User: Here are a target, the tail tube GTA-gp10-like protein from Azospirillum, and a nanobody meant to bind it. Which surface of the target does the nanobody cover, and how?
Target sequence: MSNANPHRGEVALVLGGTSVALRPSYEAIVEWEERLGRGTTEILMRLGASAFRVAELAAIVGAAARAGGATMTDADAGRLIVADGQVEVIPVVAKLLKHALTGGKDPEPGEAGAAVTGESPSAA
Starting nanobody sequence: QVQLQESGGGLVEAGGSLRLSCLGSGLVSTLLLQGWFRQAPGKEREFVASIIVRTRTPNYADSVKGRFTISRDNAKNTVYLQMSSLKPEDTAVYYCAGIPLDSLGVWGQGTQVTVSS

In silico complex, binder last:
Amino acid sequence: MSNANPHRGEVALVLGGTSVALRPSYEAIVEWEERLGRGTTEILMRLGASAFRVAELAAIVGAAARAGGATMTDADAGRLIVADGQVEVIPVVAKLLKHALTGGKDPEPGEAGAAVTGESPSAA
Amino acid sequence: QVQLQESGGGLVEAGGSLRLSCLGSGLVSTLLLQGWFRQAPGKEREFVASIIVRTRTPNYADSVKGRFTISRDNAKNTVYLQMSSLKPEDTAVYYCAGIPLDSLGVWGQGTQVTVSS
């Protein structure tokens, strides 16, 4: 049985009746960012805004599934996503992308240092 | 449950600057990612910028890189969009958005930005 490994930040997705492990490895992230021409934070924001295309879902699922051990092309993933319905896939992809951003962890708000990036001038 | 409220929109001449604010309330501790979208009349909603709440790592759409800066004041639960070198094509309703850990996303009601030539 192909099960997602939470230690690796994997999420499970049922495609065509088969459970597929989606792994947000470095290689998968680089692949889907290159295919989509966008960083993972932008992709997640677009997904939350319903501003995405099925081909984008297919690219993410395909890359993550291969990283998780599956043998499928992006086109195969896309066909299964359409057949199963995007509504069922979207929440799983959102979780995958969140794991890609957090390294599989759900950090507590406020623990992040204030000095990392883009500090607001209004805080002065 | 998170609620987001934008402010700071208005009319500005091309080449000018404007700063938008997005105040978060409610379960703001669940937010992973915040950002801005915009929608001009007759067009699809367009990504503008995002910031990872924990690390304050920004990301920008190509059309605004170098002109817009996103930032977050964690003490005030407020995200800002500093817009400079504004162009008439930046005219839109700007929406604040947030991605909580346990849901797809939340939106503010929007604030109008109009850039006159």

Advisor: It covers a largely greasy patch built from helices. One target helix offers Thr41, Glu42, Leu44, Met45, Arg46 and Ala49; elsewhere, Ile90 and Lys98 complete the surface. On the nanobody, Leu32 and Leu33 in CDR1 pack against Lys98 and the first helix. In CDR2, Ile52 packs on Thr41, while Ser50 and Asn59 hydrogen-bond to it. In CDR3, Ile99 and Leu104 add greasy contacts, and the backbones of Pro100, Leu101 and Ser103 hydrogen-bond to Lys98. Framework residues Phe37, Phe47 and Trp107 also pack on the first helix.

Nothing here is measured in a laboratory: the structures come from a prediction model, and each effect is called from that model's own rating of the interface. Numbers run sequentially along each chain, not by an antibody scheme. Each mutant is compared with the incumbent, the best design so far.

User: Start with CDR3. Is binding impaired by L101W?

Advisor: Not at all; with L101W, binding is predicted to be enhanced, and this mutant becomes the incumbent. Leu101 contributes a backbone hydrogen bond to the target's Lys98. Trp101 keeps that bond and also packs on Pro107 and Ala112, as the pose shifts. The larger aromatic side chain probably helps by covering more of the target.

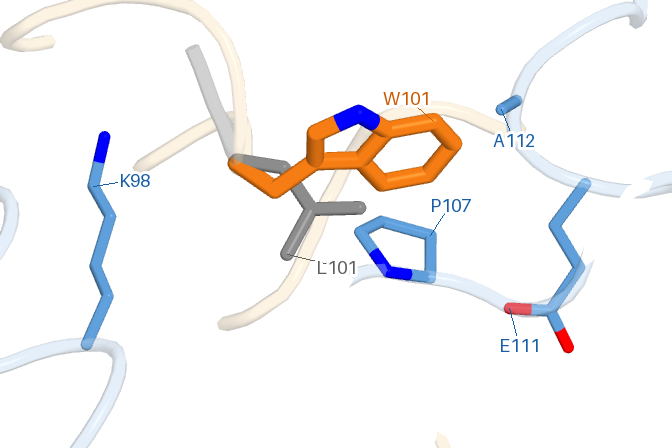
L101W near target residues Lys98, Pro107, Glu111 and Ala112, with the old side chain gray, the new one orange and the target blue. Throughout, dashed lines are the polar contacts of just the one model drawn; the description keeps to bonds found in a majority of the models.

User: How would you characterise the impact of L32T, in CDR1, on the bound state?

Advisor: With L32T, the bound state is predicted to be destabilised, so Leu32 stays. Leu32 packs on the target's Lys98; Thr32 makes no steady contact. The pose shifts: Ser50 and Asn59 gain hydrogen bonds to Thr41, but Phe37 loses Ala49 and Phe47 loses Met45. A likely reason is that threonine is too small and polar to replace leucine's greasy contact.

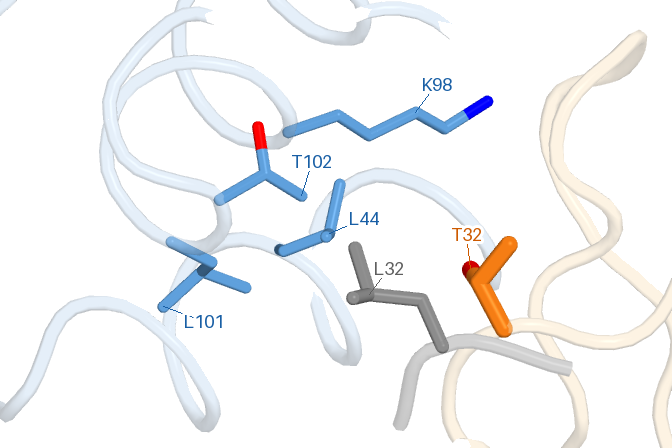
L32T beside target residues Leu44, Lys98, Leu101 and Thr102.

User: Back in CDR3, does G105M bring about stronger binding than the incumbent's?

Advisor: Yes, G105M is predicted to give stronger binding, and Met105 joins Trp101 in the incumbent. Gly105 has no steady contact with the target, whereas Met105 packs on Met45, Gly48 and Ala49. Phe37 loses Arg46 and Leu104 loses Ile90 in exchange. Presumably the gain comes from placing a long, greasy side chain on a greasy stretch of helix.

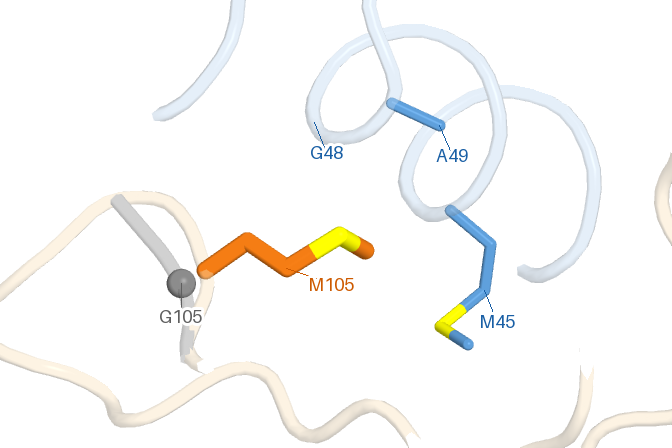
G105M against target residues Met45, Gly48 and Ala49.

User: Comment on whether W101L, now that Met105 is present, favours or disfavours binding to the target.

Advisor: W101L is predicted to do neither, so the incumbent keeps Trp101. Either residue hydrogen-bonds to the target's Lys98 through its backbone and packs on Pro107. That shared set of contacts may be why leucine serves about as well here.

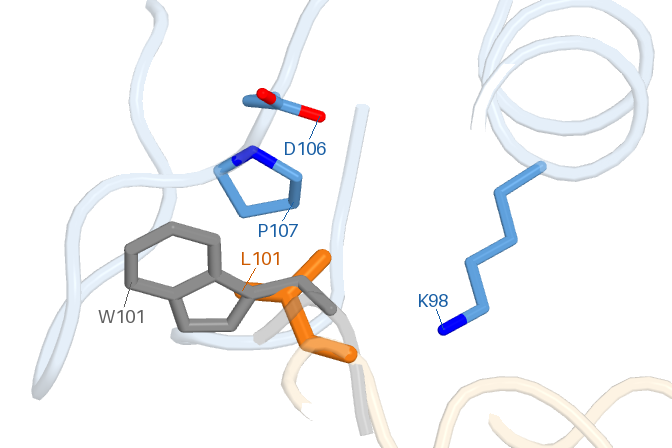
W101L near target residues Lys98, Asp106 and Pro107.

User: For the I99M mutant, also in CDR3, what is the direction of any change in binding?

Advisor: I99M brings no directional change in predicted binding, and Ile99 remains. Ile99 packs on the target's Leu44 and Met45; Met99 packs on Leu44 and Lys98 in a shifted pose. Leu104 loses Gly48 and Met105 loses Ala49. Both residues are greasy, which may explain why the swap is tolerated despite those losses.

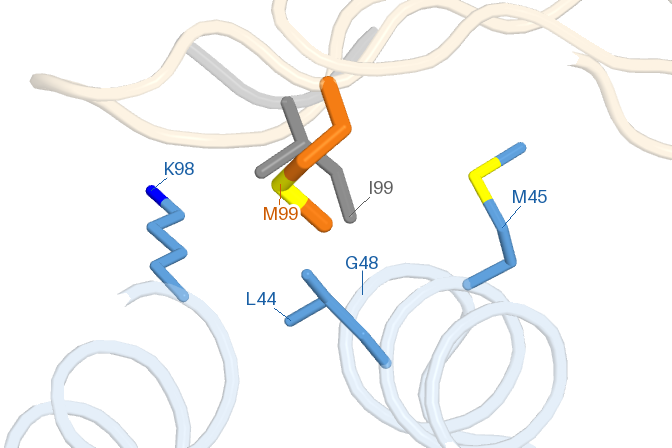
I99M among target residues Leu44, Met45, Gly48 and Lys98.

User: Could S29D, in CDR1, weaken the interaction with the target?

Advisor: Unlikely; with S29D, binding is predicted to stay similar, and Ser29 is kept. Ser29 only grazes the target's Gly113, and Asp29 has no steady contact at all. With so little at stake, the added negative charge probably has little to act on.

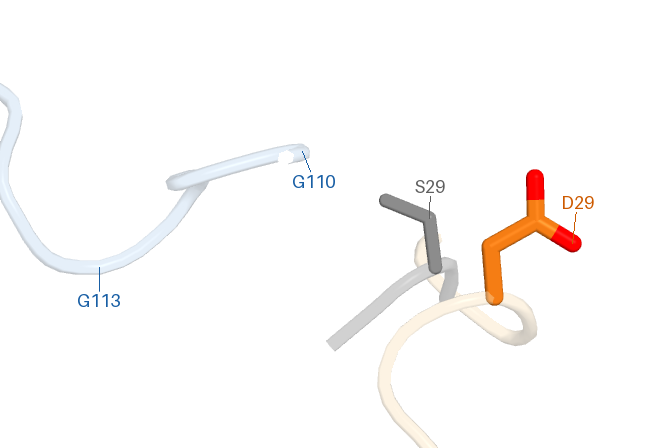
S29D near target residues Gly110 and Gly113.

User: Is binding impaired by T57S in CDR2?

Advisor: No, with T57S it is predicted to be preserved; the incumbent stands. Neither Thr57 nor Ser57 steadily touches the target. The two side chains are also both small and polar, so a neutral result is what one would expect.

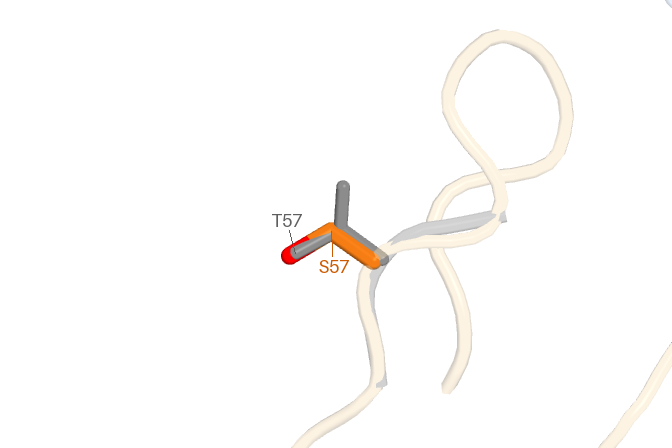
T57S, with no target residue close enough to be drawn.

User: How would you characterise the impact of I52K, in CDR2, on the bound state?

Advisor: With I52K, the bound state is predicted to be essentially unaltered, and Ile52 stays. Both Ile52 and Lys52 pack on the target's Thr41, although the pose shifts. Lysine's long carbon chain may stand in for isoleucine at this contact.

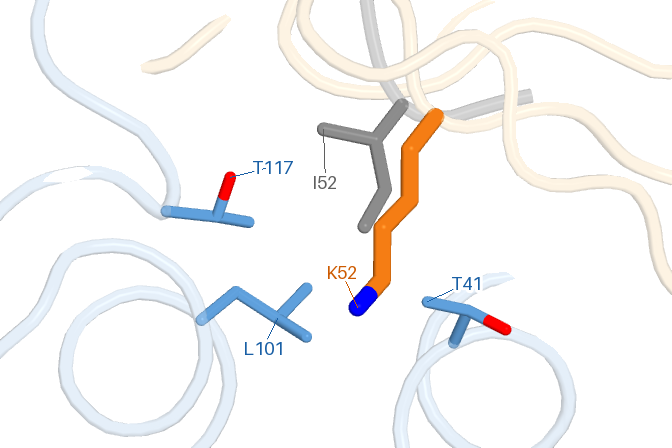
I52K near target residues Thr41, Leu101 and Thr117.

User: Does N59L, at the CDR2 end of the interface, bring about stronger binding than the incumbent's?

Advisor: No, N59L is predicted to weaken binding, and Asn59 is retained. Asn59 makes only light contact with the target's Thr41 and Glu42, while Leu59 packs on both and on Gly39. The contacts alone therefore don't explain the loss. One possibility is that a greasy side chain is a poor match for polar Thr41 and charged Glu42; the pose also shifts.

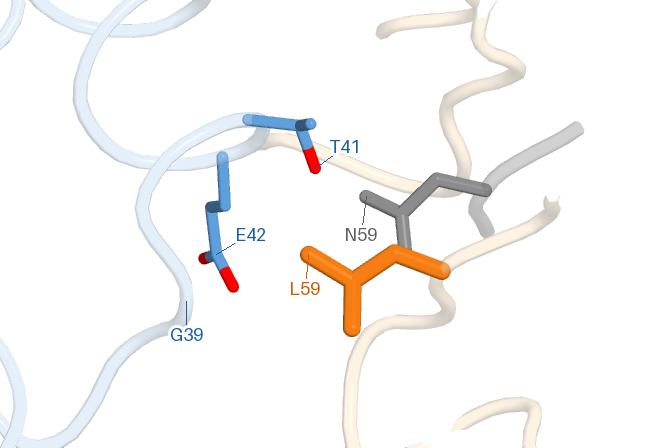
N59L beside target residues Gly39, Thr41 and Glu42.

User: Comment on whether S103N, in CDR3, favours or disfavours binding.

Advisor: S103N is predicted to do neither, and Ser103 stays. Before and after, this position hydrogen-bonds to the target's Lys98 through its backbone. Because the side chain does not make that bond, changing it probably matters little, even with some shift in pose.

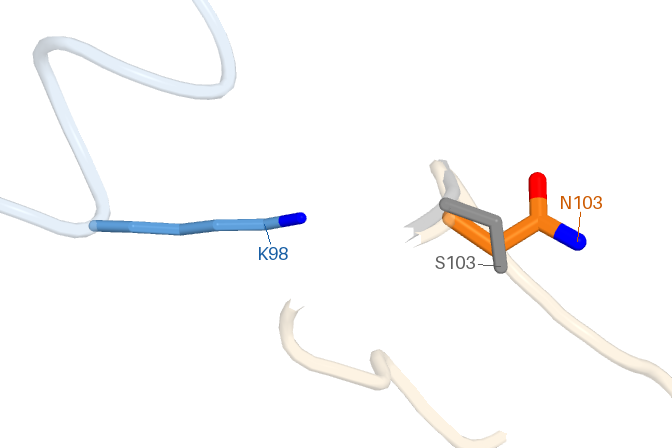
S103N near target residue Lys98.

User: For the S50F mutant, in CDR2, what is the direction of any change in binding?

Advisor: Downward: S50F is predicted to make binding deteriorate, so Ser50 is kept. Ser50 packs on the target's Met45. Phe50 reaches Thr41 and Glu42 as well, but the pose shifts and neighbouring Phe47 loses its own packing on Met45. The phenylalanine is probably too bulky for this spot.

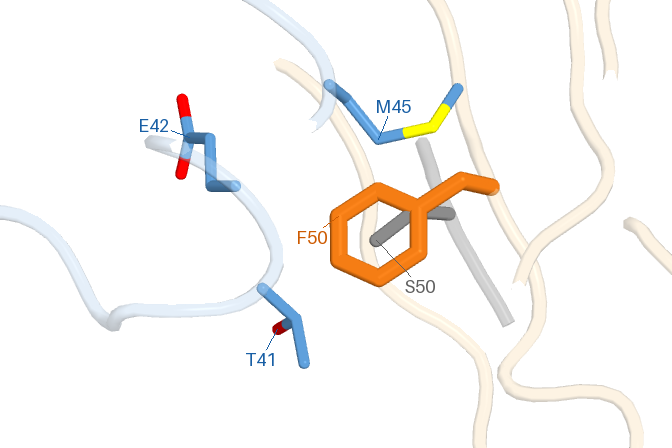
S50F against target residues Thr41, Glu42 and Met45.

User: Could R54K, also in CDR2, weaken the interaction?

Advisor: Unlikely; R54K is predicted to leave binding similar, and Arg54 remains. Neither Arg54 nor Lys54 holds a steady contact with the target, though the pose shifts and Ser29 comes to pack on Val116. The edit also preserves the positive charge, which fits a neutral result.

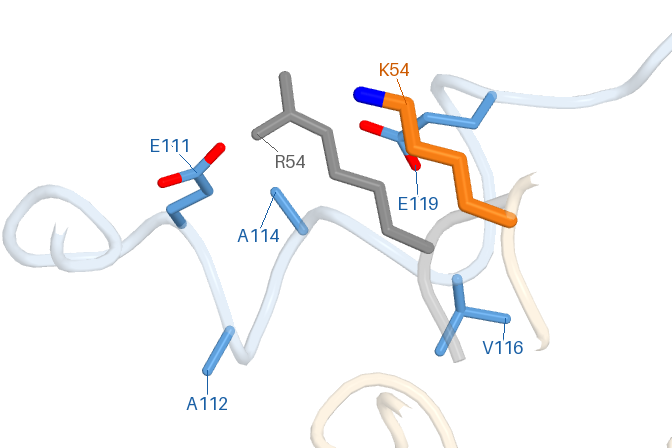
R54K near target residues Glu111, Ala112, Ala114, Val116 and Glu119.

User: Return to CDR1. Is binding impaired by L32R?

Advisor: Yes, L32R is predicted to impair it, and Leu32 stays. Leu32 packs on the target's Lys98 and Thr102, but Arg32 gives up both for a glancing touch on Pro107. The pose shifts and Ser50 loses Met45. As with L32T, leucine's greasy contact disappears; here, like charges on arginine and Lys98 may add to the harm.

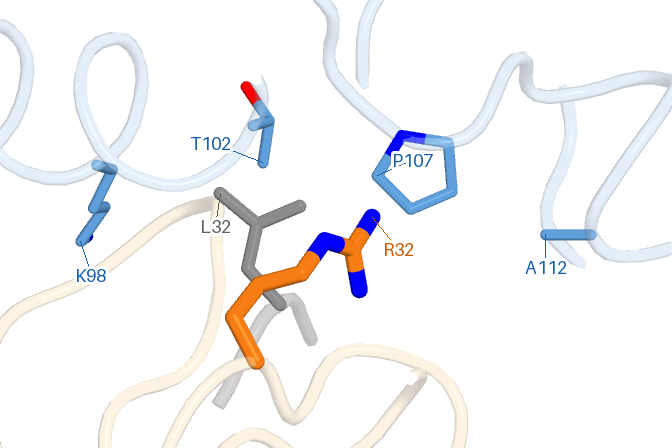
L32R near target residues Lys98, Thr102, Pro107 and Ala112.

User: How would you characterise the impact of L33F, next door in CDR1, on the bound state?

Advisor: With L33F, the bound state is predicted to be strongly destabilised; Leu33 stays. Leu33 packs on the target's Thr41, Leu44 and Met45. Phe33 keeps the first two and gains Leu101, but loses Met45. The pose shifts, Ile52 loses Thr41, and Leu104 loses Gly48. The larger, rigid ring probably fits poorly where leucine sits.

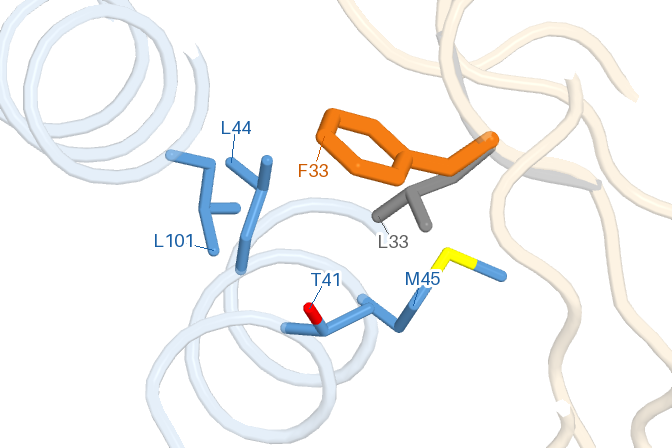
L33F among target residues Thr41, Leu44, Met45 and Leu101.

User: Does S50V bring about stronger binding than the incumbent's?

Advisor: Yes, S50V is predicted to give stronger binding, and Val50 joins Trp101 and Met105 in the incumbent. Ser50 packs on the target's Met45; Val50 packs on Met45 and Thr41. Valine is greasier than serine yet much smaller than phenylalanine, which may be why it succeeds where S50F does not.

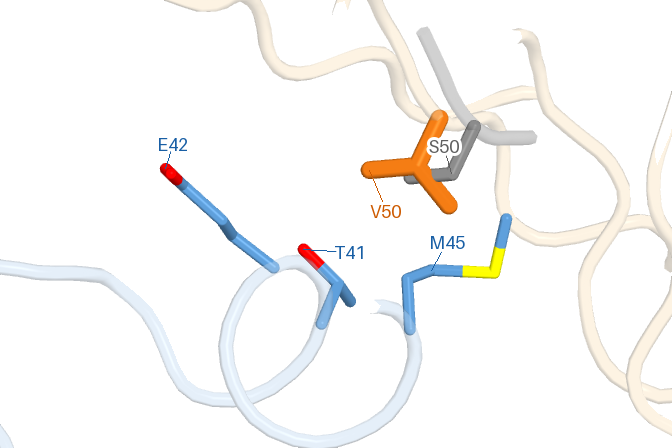
S50V beside target residues Thr41, Glu42 and Met45.

User: With Val50 in place, comment on whether L33F favours or disfavours binding.

Advisor: L33F is predicted to disfavour it strongly, so Leu33 remains. Here Leu33 packs on the target's Thr41, Leu44, Met45 and Leu101, while Phe33 holds only Leu44 and Leu101. Leu104 again loses Gly48. The same inference applies: the ring seems too large for this site, and Val50 does not relieve the problem.

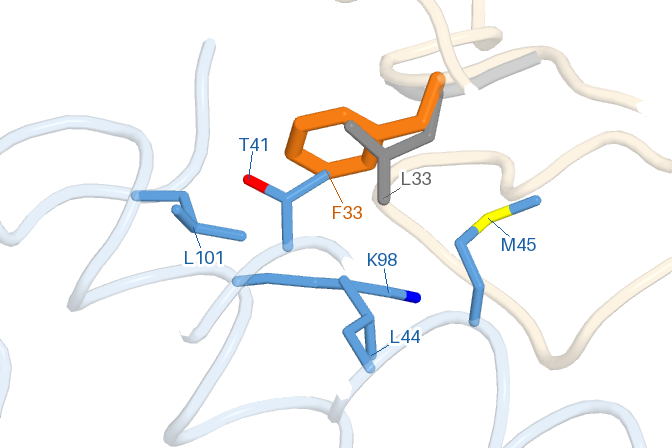
L33F, in the Val50 background, near target residues Thr41, Leu44, Met45, Lys98 and Leu101.

User: For the I52V mutant, what is the direction of any change in binding?

Advisor: I52V brings no directional change in predicted binding, and Ile52 is kept. Ile52 packs on the target's Thr41, whereas the shorter Val52 only brushes it. Like I52K, this suggests that the position tolerates different side chains.

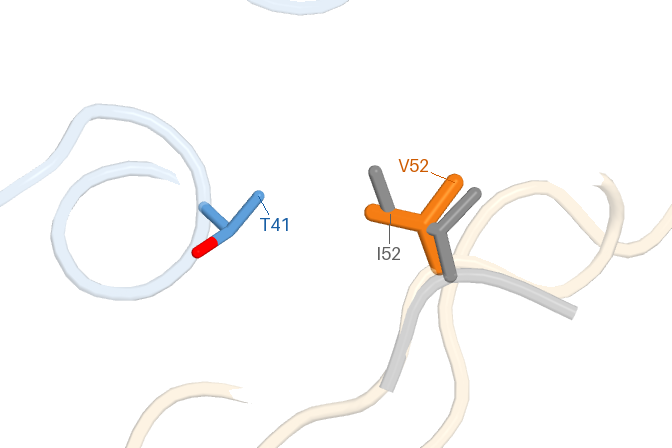
I52V near target residue Thr41.

User: Which design is best overall, and what does its sequence look like?

Advisor: It is the incumbent carrying L101W, G105M and S50V. It is predicted to bind far better than the starting design, with a confidently modelled interface, though whether it really binds is unknown.
Final nanobody sequence: QVQLQESGGGLVEAGGSLRLSCLGSGLVSTLLLQGWFRQAPGKEREFVAVIIVRTRTPNYADSVKGRFTISRDNAKNTVYLQMSSLKPEDTAVYYCAGIPWDSLMVWGQGTQVTVSS

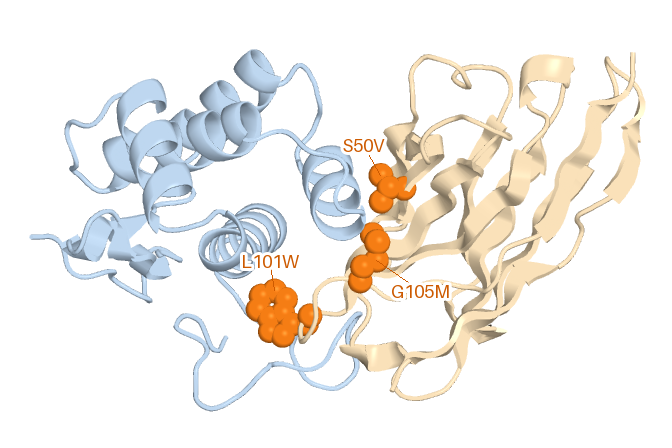
The whole final complex, with the target pale blue, the binder pale orange, and the changed side chains Val50, Trp101 and Met105 as orange spheres.

User: What, then, does this target want from a binder?

Advisor: The predictions favor greasy side chains of the right size against the helix from Thr41 to Ala49, plus a CDR3 backbone that hydrogen-bonds to Lys98.

In CDR1, they favor leucine at 32 and 33. Threonine or arginine at 32 gives up the packing on Lys98, and phenylalanine at 33 is strongly unfavorable both times it is tried. In CDR2, position 50 wants a compact greasy residue: valine beats serine, while phenylalanine does worse. Asn59 is better left alone than replaced by leucine.

In CDR3, methionine at 105 is favored over glycine, as it fills space over Met45, Gly48 and Ala49. Tryptophan at 101 helps at first, but once Met105 is present leucine does about as well, so its lasting value is uncertain. Position 99 accepts isoleucine or methionine, and 103 accepts serine or asparagine while its backbone bond persists.

Position 52 tolerates isoleucine, lysine or valine, and the edits tried at 29, 54 and 57 change little. Phe37, Phe47, Pro100, Leu104 and Trp107 also touch the target, but no edit tests them. Above all, avoid judging by contact number alone: S50F and N59L both touch more of the target at their own positions, yet are predicted to bind less well.